# Substitutions in an antibody Fv against a DUF2170 family protein

The target is a DUF2170 family protein from Pseudomonadota: MQSLLDQLRGLDALAGAAMGGLPVQLQPIPGSTPVVQVSIEGRDELPIFITSSDMQIICICYLWTEDEVKPERRTELLESLLDLNPSVPLSSFGRVDGRYVLTGALGRNARVEDVAREVAVLSDNAIDALDALSEFLN

The starting Fv, numbered sequentially along its heavy (H:) and light (L:) chains, is: VH: QVQLVQSGAEVKKPGASVKVSCKAFGYRSDVYYIHWVRQAPGQGLEWVGWILPLEGSTNYAQKFQGRVTMTRDTSISTAYMELSRLRSDDTAVYYCARLSGSIDALDIWGQGTMVTVSS VL: DIQMTQSPSSVSASVGDRVTIACRASESISNQLNWYQQRPGKAPQLLIYAASRLQSGVPSRFSGSGSGTDFTLTINSLQPEDFATYYCQQSYDTSFTFGGGTKLEIK

Modelled complex:
Amino acid sequence: MQSLLDQLRGLDALAGAAMGGLPVQLQPIPGSTPVVQVSIEGRDELPIFITSSDMQIICICYLWTEDEVKPERRTELLESLLDLNPSVPLSSFGRVDGRYVLTGALGRNARVEDVAREVAVLSDNAIDALDALSEFLN
Amino acid sequence: QVQLVQSGAEVKKPGASVKVSCKAFGYRSDVYYIHWVRQAPGQGLEWVGWILPLEGSTNYAQKFQGRVTMTRDTSISTAYMELSRLRSDDTAVYYCARLSGSIDALDIWGQGTMVTVSS
Amino acid sequence: DIQMTQSPSSVSASVGDRVTIACRASESISNQLNWYQQRPGKAPQLLIYAASRLQSGVPSRFSGSGSGTDFTLTINSLQPEDFATYYCQQSYDTSFTFGGGTKLEIK
Repeated sequence: MQSLLDQLRGLDALAGAAMGGLPVQLQPIPGSTPVVQVSIEGRDELPIFITSSDMQIICICYLWTEDEVKPERRTELLESLLDLNPSVPLSSFGRVDGRYVLTGALGRNARVEDVAREVAVLSDNAIDALDALSEFLN
Repeated sequence: QVQLVQSGAEVKKPGASVKVSCKAFGYRSDVYYIHWVRQAPGQGLEWVGWILPLEGSTNYAQKFQGRVTMTRDTSISTAYMELSRLRSDDTAVYYCARLSGSIDALDIWGQGTMVTVSS
Repeated sequence: DIQMTQSPSSVSASVGDRVTIACRASESISNQLNWYQQRPGKAPQLLIYAASRLQSGVPSRFSGSGSGTDFTLTINSLQPEDFATYYCQQSYDTSFTFGGGTKLEIK
């Protein structure tokens, strides 16, 4: 936890600046795997979770759950996500434990400035995804 | 309407357990911490702990460690607080409240659940 | 734990008065201090966050100030609906703590 927090020092200010000055809060989540939650003013329903491994920093934003997908349109949604992935900047669609996500990965020793850019882009991509793909959701 | 609705009042004997529910409406609840705060009659607010429903992580006040368990069922947008080995000084109104991560404050509160522990 | 001390524990005032309520943290909490209002028989409601930021829908007669360890809540021109109990709360630590409360009563 402390190693990740040290690496992310100043992320709140840098990510906020990259998003036009939006206030950003960082909240550590205790547990066996260190996680830092990034909360952005006006975007409380789209927090970003940052975790690390030996190889990488992973940023994750949770979009919707399987229960929120129109069953009759699920295959079309999945194909749309695959088709969109090559063109979504710095982020990729995926699923984790039945939840649809956007993720971005950086090298383990990424500079906080690069993480801030990833957070800002990921947050904007999440908003765009909810808007563009809402027709597939209940 | 964004709101939290709690289960009804409970009367318990010392040594029993109580489980209070807190159901979220009108927002995407998995990603918001739910805090539990209690208030004994005529007393101030006392923080009990929090749960993040997304993954089920929890943090409890030291006073309640070993007696409180917070859980959730994300399929019905509901968080739970269970308090065991009840004693008379656990008599209180138990509130759940949502943390707004961006403002770092408890912006939505449930109506409260009165738990009375008496012989 | 970060201890929060409120003063006074109660205050009597008249409609139209100006009232200040103090809150002191046992260690620096930067600006991570929130204020809540609780009317009798009701759940608490968020009033001010980040020491000085008004929550949406809160009248401008409420204001907050301070940073570090010393904070105040000010209510200008008291209204009948302001007679309630007020709590400060720190969010600096992942384990929250509340002040003991200040009961504002009609004189």

All structures and changes in binding here are computed, not measured.

## H:Leu54 to Asp and H:Asp104 to Tyr

Following these substitutions, the target is predicted to be bound far worse than by the starting design, our first reference. In the reference, H:Leu54 in CDR-H2 rests against target Phe49, Tyr62 and Arg99, while H:Asp104 in CDR-H3 hydrogen-bonds to target Gln27. The candidate cannot be placed reliably on the target, so its contacts are unknown and neither substitution can be singled out. Both are dropped.

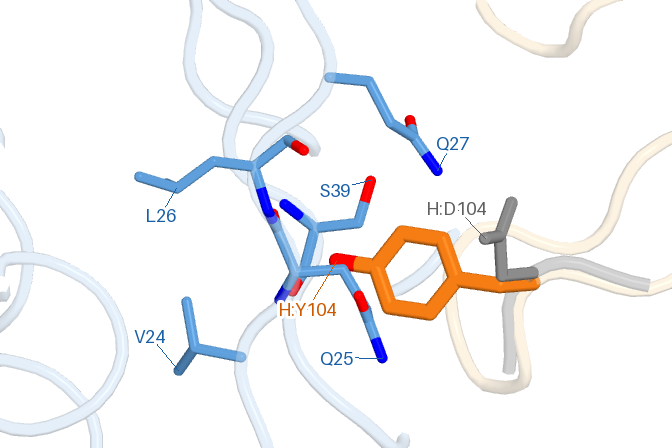
H:Asp104 to Tyr, overlaid on the reference pose, with the old side chain gray, the new one orange, and target Val24, Gln25, Leu26, Gln27 and Ser39 blue. Dashes in these pictures mark polar contacts in a single prediction; the description keeps to bonds found in a majority of the models.

## H:Glu55 to Phe

When introduced into this binder, H:Glu55 to Phe greatly improves predicted binding. The glutamate in CDR-H2 has no stable partner, whereas phenylalanine lies against target Ile29, Phe49 and Tyr62. Covering this largely nonpolar patch probably supplies the gain. This candidate becomes the reference.

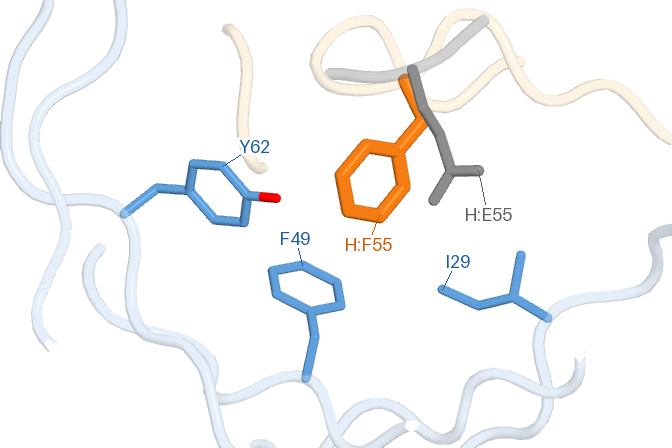
H:Glu55 to Phe, with target Ile29, Phe49 and Tyr62.

## H:Arg28 to Lys

Modelling H:Arg28 to Lys suggests essentially unchanged binding. At this CDR-H1 position, both residues lean on target Glu45, hydrogen-bond to it through their own backbone, and bond to the backbone of target Leu63. Lysine also reaches the backbone of target Tyr62, while H:Ser102 loses contact with target Ile40 and Glu41. Either long, positive side chain seems to serve, and arginine stays.

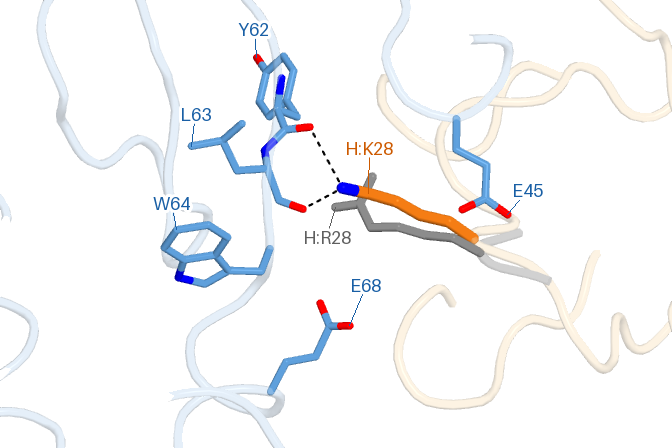
H:Arg28 to Lys, with target Glu45, Tyr62, Leu63, Trp64 and Glu68.

## H:Leu54 to Ile and H:Ser100 to Asp

The expected affinity for this pair shows a steep decline from the reference. Isoleucine keeps target Tyr62 and Arg99 but loses Phe49. In CDR-H3, H:Ser100 hydrogen-bonds to target Asp44, whereas aspartate sets one negative charge beside another, and H:Ser102 loses its backbone bond to the same residue.

Repulsion and poorer packing may both contribute. New contacts elsewhere, including a salt bridge from L:Arg53 to target Glu41, do not compensate, and the reference stands.

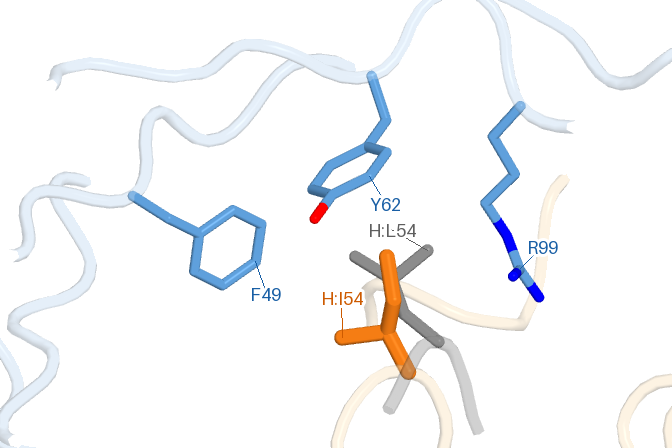
H:Leu54 to Ile, with target Phe49, Tyr62 and Arg99.

## H:Asp104 to Asn

With H:Asp104 changed to Asn, the target is expected to be bound better than by the reference. Both side chains only graze target Gln25 and Gln27, so the contacts do not explain the gain. One possibility is that a neutral amide is easier than a charge to shield partly from water. The asparagine is carried forward.

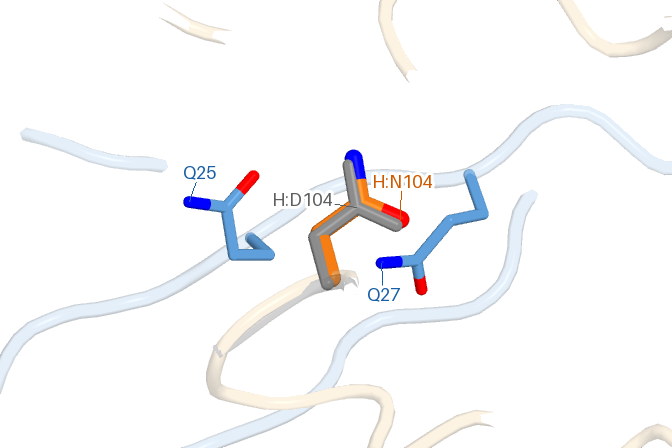
H:Asp104 to Asn, with target Gln25 and Gln27.

## H:Leu54 to Asp

Introduced alone, H:Leu54 to Asp severely impairs predicted binding. Aspartate forms a salt bridge with target Arg99 and still meets Tyr62, but gives up Phe49. Its neighbour H:Phe55 shifts from target Ile29 and Tyr62 toward Val35, and H:Tyr33 loses a hydrogen bond to target Gln37. A salt bridge apparently cannot replace the nonpolar packing here, so leucine stays.

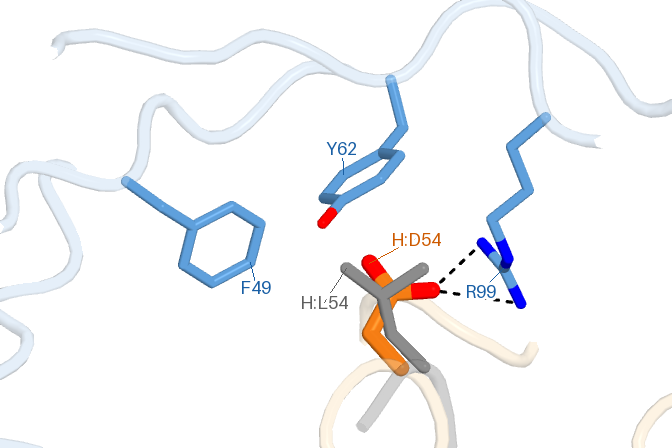
H:Leu54 to Asp, with target Phe49, Tyr62 and Arg99.

## H:Gly101 to Ser

Evaluating H:Gly101 to Ser suggests little change in predicted binding. Serine preserves the backbone hydrogen bond from this CDR-H3 position to target Gln27 and adds a bond to target Gln37. A new hydrogen bond often just replaces one to water, which may be why it brings no clear benefit. The reference keeps glycine.

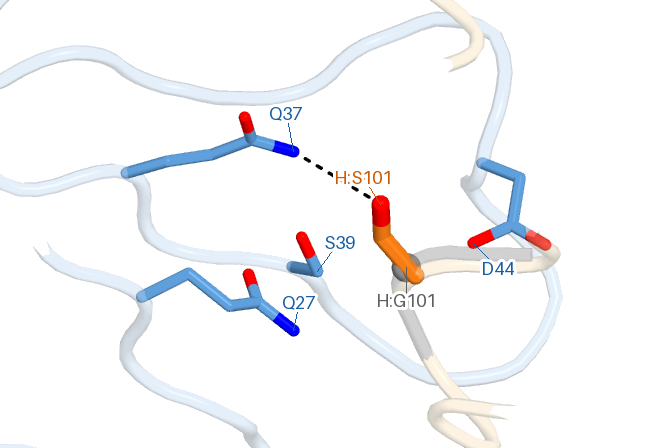
H:Gly101 to Ser, with target Gln27, Gln37, Ser39 and Asp44.

## H:Tyr33 to Ala and L:Gln32 to Glu

In computed affinity, this pair is an improvement over the reference. Alanine in CDR-H1 gives up the tyrosine's packing and hydrogen bond with target Gln37. In CDR-L1, glutamate hydrogen-bonds to target Gln25, which glutamine only brushed. Target Ile29 also changes partners, from H:Phe55 to H:Trp50 and H:Leu52.

The gain could come from the new bond, the repacking or both, so neither substitution takes the credit alone. Both enter the reference.

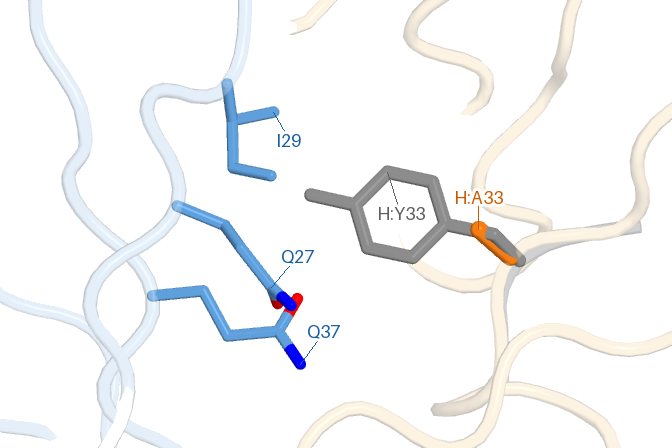
H:Tyr33 to Ala, with target Gln27, Ile29 and Gln37.

## H:Phe55 to Leu

After H:Phe55 to Leu, the target is predicted to be bound about as well as by the reference. Leucine holds target Phe49 but not Tyr62. Nearby, H:Leu52 loses target Ile29 and H:Asn59 gains target Pro30. An aromatic ring thus seems dispensable if a nonpolar side chain still covers target Phe49. Phenylalanine is retained.

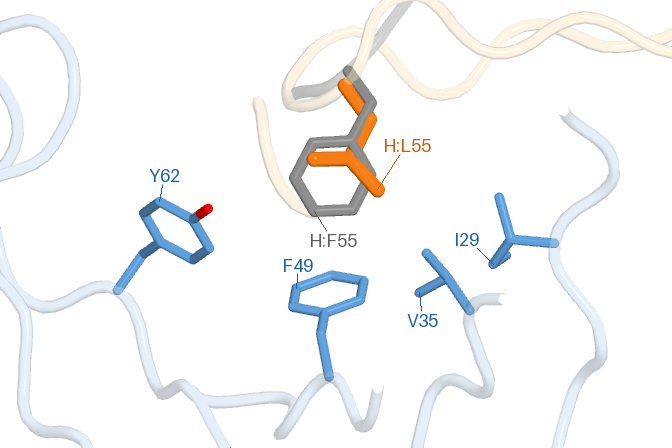
H:Phe55 to Leu, with target Ile29, Val35, Phe49 and Tyr62.

## H:Tyr27 to Arg

Placed in this binder, H:Tyr27 to Arg sharply weakens modelled binding. Either residue at this CDR-H1 position makes only glancing contact with target Glu45, and H:Arg28 even gains a salt bridge to that glutamate. The contacts leave the loss unexplained, although tyrosine may help support the loop's shape. The substitution is not kept.

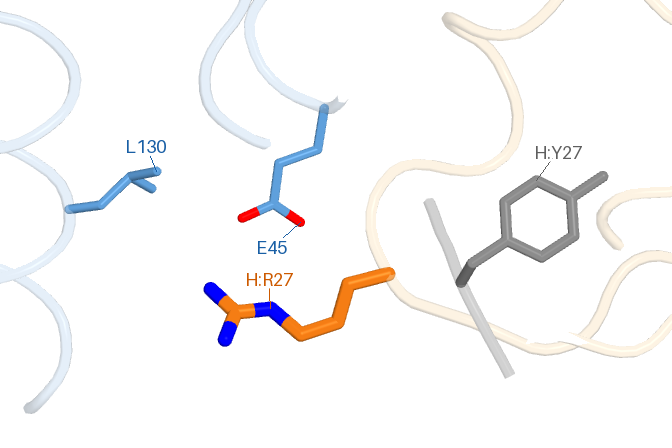
H:Tyr27 to Arg, with target Glu45 and Leu130.

## H:Tyr27 to Asp and H:Ser102 to Ile

Modelling these two substitutions suggests poorer binding. H:Asp27 loses the faint contact with target Glu45. In CDR-H3, H:Ile102 spreads over target Pro23, Val24, Ser39, Ile40, Glu41 and Asp44, keeping the backbone bond to Asp44 but losing the one made by serine's hydroxyl. H:Arg28 also releases the backbone of target Leu63, and H:Leu54 leaves target Arg99. Either substitution could be responsible, and neither is carried forward.

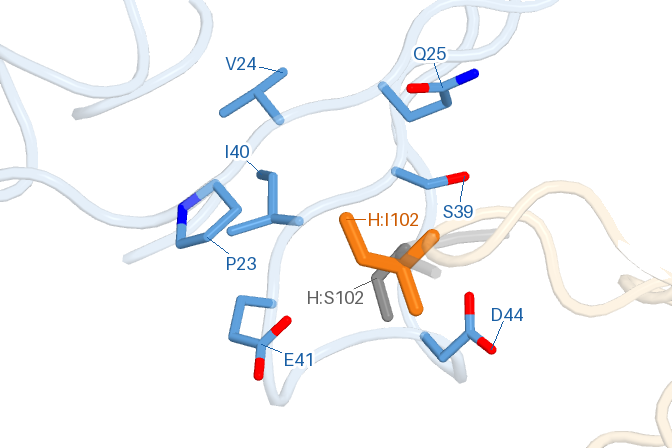
H:Ser102 to Ile, with target Pro23, Val24, Gln25, Ser39, Ile40, Glu41 and Asp44.

## L:Glu32 to Asp

Predicted affinity with L:Glu32 to Asp shows no real departure from the reference. The shorter side chain keeps the charge but loses the hydrogen bond to target Gln25. That bond therefore seems to matter little, which makes it a weaker explanation for the gain when glutamate arrived with H:Ala33. Glutamate remains.

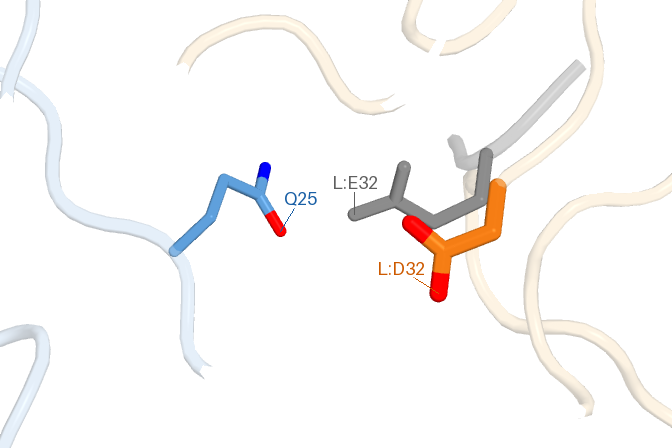
L:Glu32 to Asp, with target Gln25.

## H:Phe55 to Met

Following H:Phe55 to Met, the candidate is expected to hold the target about as well as the reference does. Methionine lies against target Val35 and Phe49, where phenylalanine meets Phe49 and Tyr62. As with leucine, the shared feature is nonpolar contact with target Phe49, which probably matters more than exact shape. The reference is unchanged.

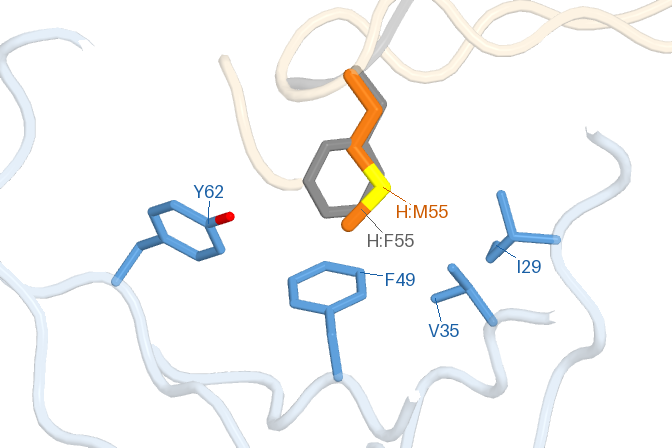
H:Phe55 to Met, with target Ile29, Val35, Phe49 and Tyr62.

## H:Asp30 to Thr and H:Gly101 to Ser

Introduced together, these substitutions greatly impair predicted binding. H:Asp30 in CDR-H1 sits against target Arg99 in a salt bridge, while threonine finds no lasting partner. H:Ser101 now bonds to target Gln37, Ser39 and Asp44 in place of Gln27, and H:Arg28 gains a salt bridge to target Glu68.

Since the serine alone was tolerated in an earlier reference, the lost bridge to target Arg99 is the likelier cause, though threonine is not tested separately. Both substitutions are set aside.

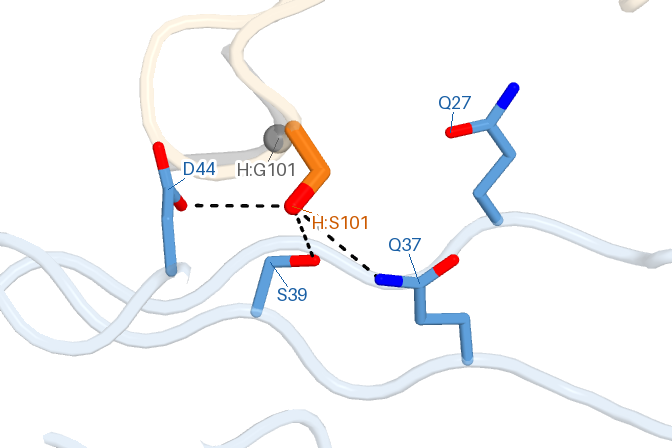
H:Gly101 to Ser, with target Gln27, Gln37, Ser39 and Asp44.

## H:Gly101 to Thr and H:Asn104 to Gly

The prediction for this pair points to much poorer binding. Threonine trades the backbone bond to target Gln27 for bonds to Gln37 and Ser39. H:Gly104 loses the light contact with target Gln25 and Gln27, and H:Trp50 leaves target Ile29. Adding a branched residue at one site and a flexible glycine at another may reshape CDR-H3, but their effects cannot be separated. The reference stands.

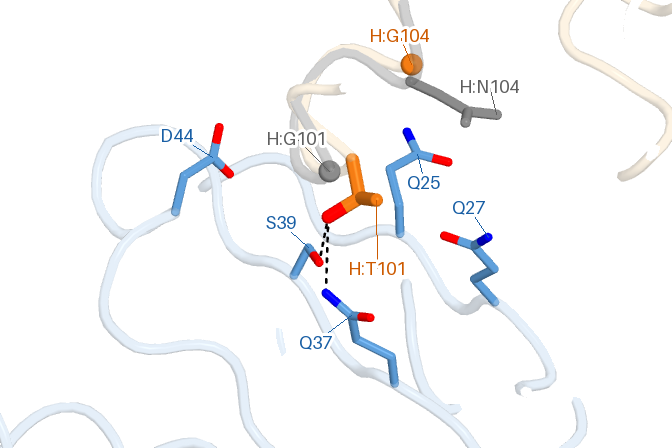
H:Gly101 to Thr and H:Asn104 to Gly, with target Gln25, Gln27, Gln37, Ser39 and Asp44.

## H:Leu54 to Val and H:Ser57 to Ile

Computed affinity for these CDR-H2 substitutions declines from the reference. Valine touches target Tyr62 and Arg99 but misses Phe49, as isoleucine and aspartate do. H:Ile57 gains packing against target Ile29 at the cost of serine's hydrogen bond to the backbone of target Pro30. Either loss could matter, and the candidate is dropped.

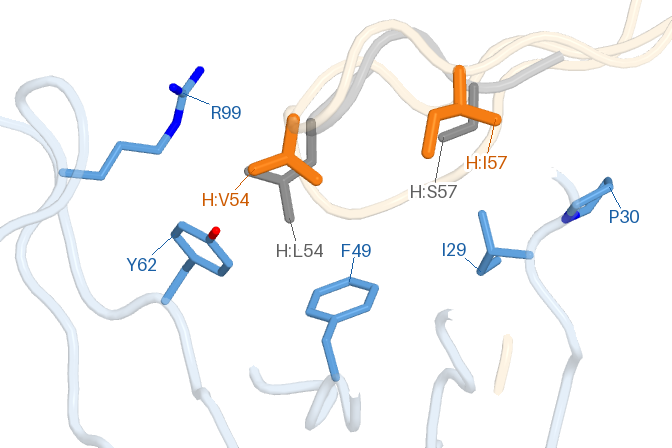
H:Leu54 to Val and H:Ser57 to Ile, with target Ile29, Pro30, Phe49, Tyr62 and Arg99.

## H:Ser102 to Asn

With H:Ser102 changed to Asn, the target is predicted to be bound less well than by the reference. Asparagine keeps both backbone and side-chain bonds to target Asp44, while its packing moves from target Ser39 to Glu41 and Asp44. Further contacts appear elsewhere, so the decline has no clear explanation, though a larger residue may fit less comfortably. Serine stays.

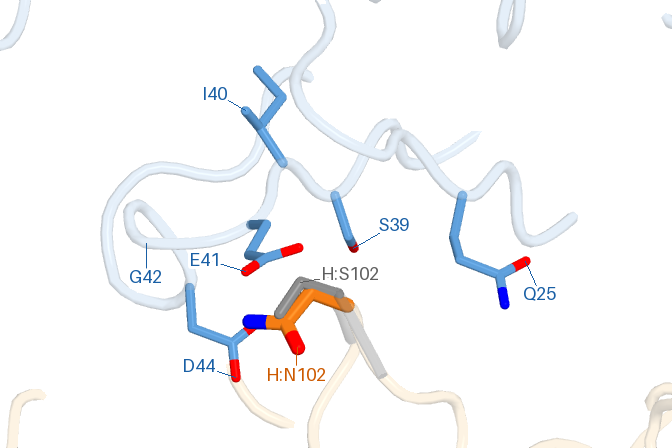
H:Ser102 to Asn, with target Gln25, Ser39, Ile40, Glu41, Gly42 and Asp44.

## The design with the retained substitutions

The best design overall carries H:Glu55 to Phe, H:Asp104 to Asn, H:Tyr33 to Ala and L:Gln32 to Glu. It is predicted to bind far better than the start, with a confidently modelled interface.

Its sequence is: VH: QVQLVQSGAEVKKPGASVKVSCKAFGYRSDVYAIHWVRQAPGQGLEWVGWILPLFGSTNYAQKFQGRVTMTRDTSISTAYMELSRLRSDDTAVYYCARLSGSINALDIWGQGTMVTVSS VL: DIQMTQSPSSVSASVGDRVTIACRASESISNELNWYQQRPGKAPQLLIYAASRLQSGVPSRFSGSGSGTDFTLTINSLQPEDFATYYCQQSYDTSFTFGGGTKLEIK

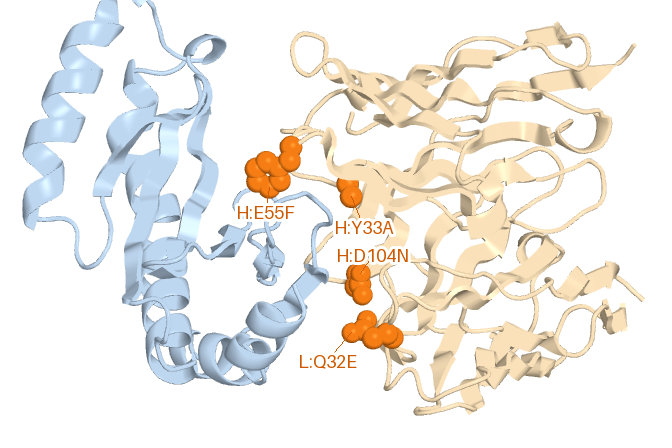
The whole final complex, with the target pale blue, the binder pale orange, and side chains that differ from the start as orange spheres.

## What this target wants from a binder

The predictions favor nonpolar CDR-H2 side chains over target Ile29, Phe49 and Tyr62. Alongside H:Trp50 and H:Leu52, this means leucine at H:54, the only residue tried there that reaches Phe49, and a sizeable hydrophobic residue at H:55, where Phe, Leu and Met perform similarly. Acidic residues are disfavored at both positions.

Around this patch, the favored designs pair H:Asp30 with target Arg99 and place Arg or Lys at H:28, by target Glu45 and the Leu63 backbone. They meet target Asp44 with the small hydroxyl side chains of H:Ser100 and H:Ser102, keep Gly or Ser at H:101, and prefer Asn to Asp at H:104. H:Ala33 is favored in combination with an acidic L:32.

The predictions argue against replacing H:Tyr27 with a charged residue, enlarging H:Ser102, removing the charge at H:30 or adding an acid beside target Asp44, although some of this evidence comes only from paired substitutions. An extra hydrogen bond or salt bridge is by itself no assurance of better predicted binding.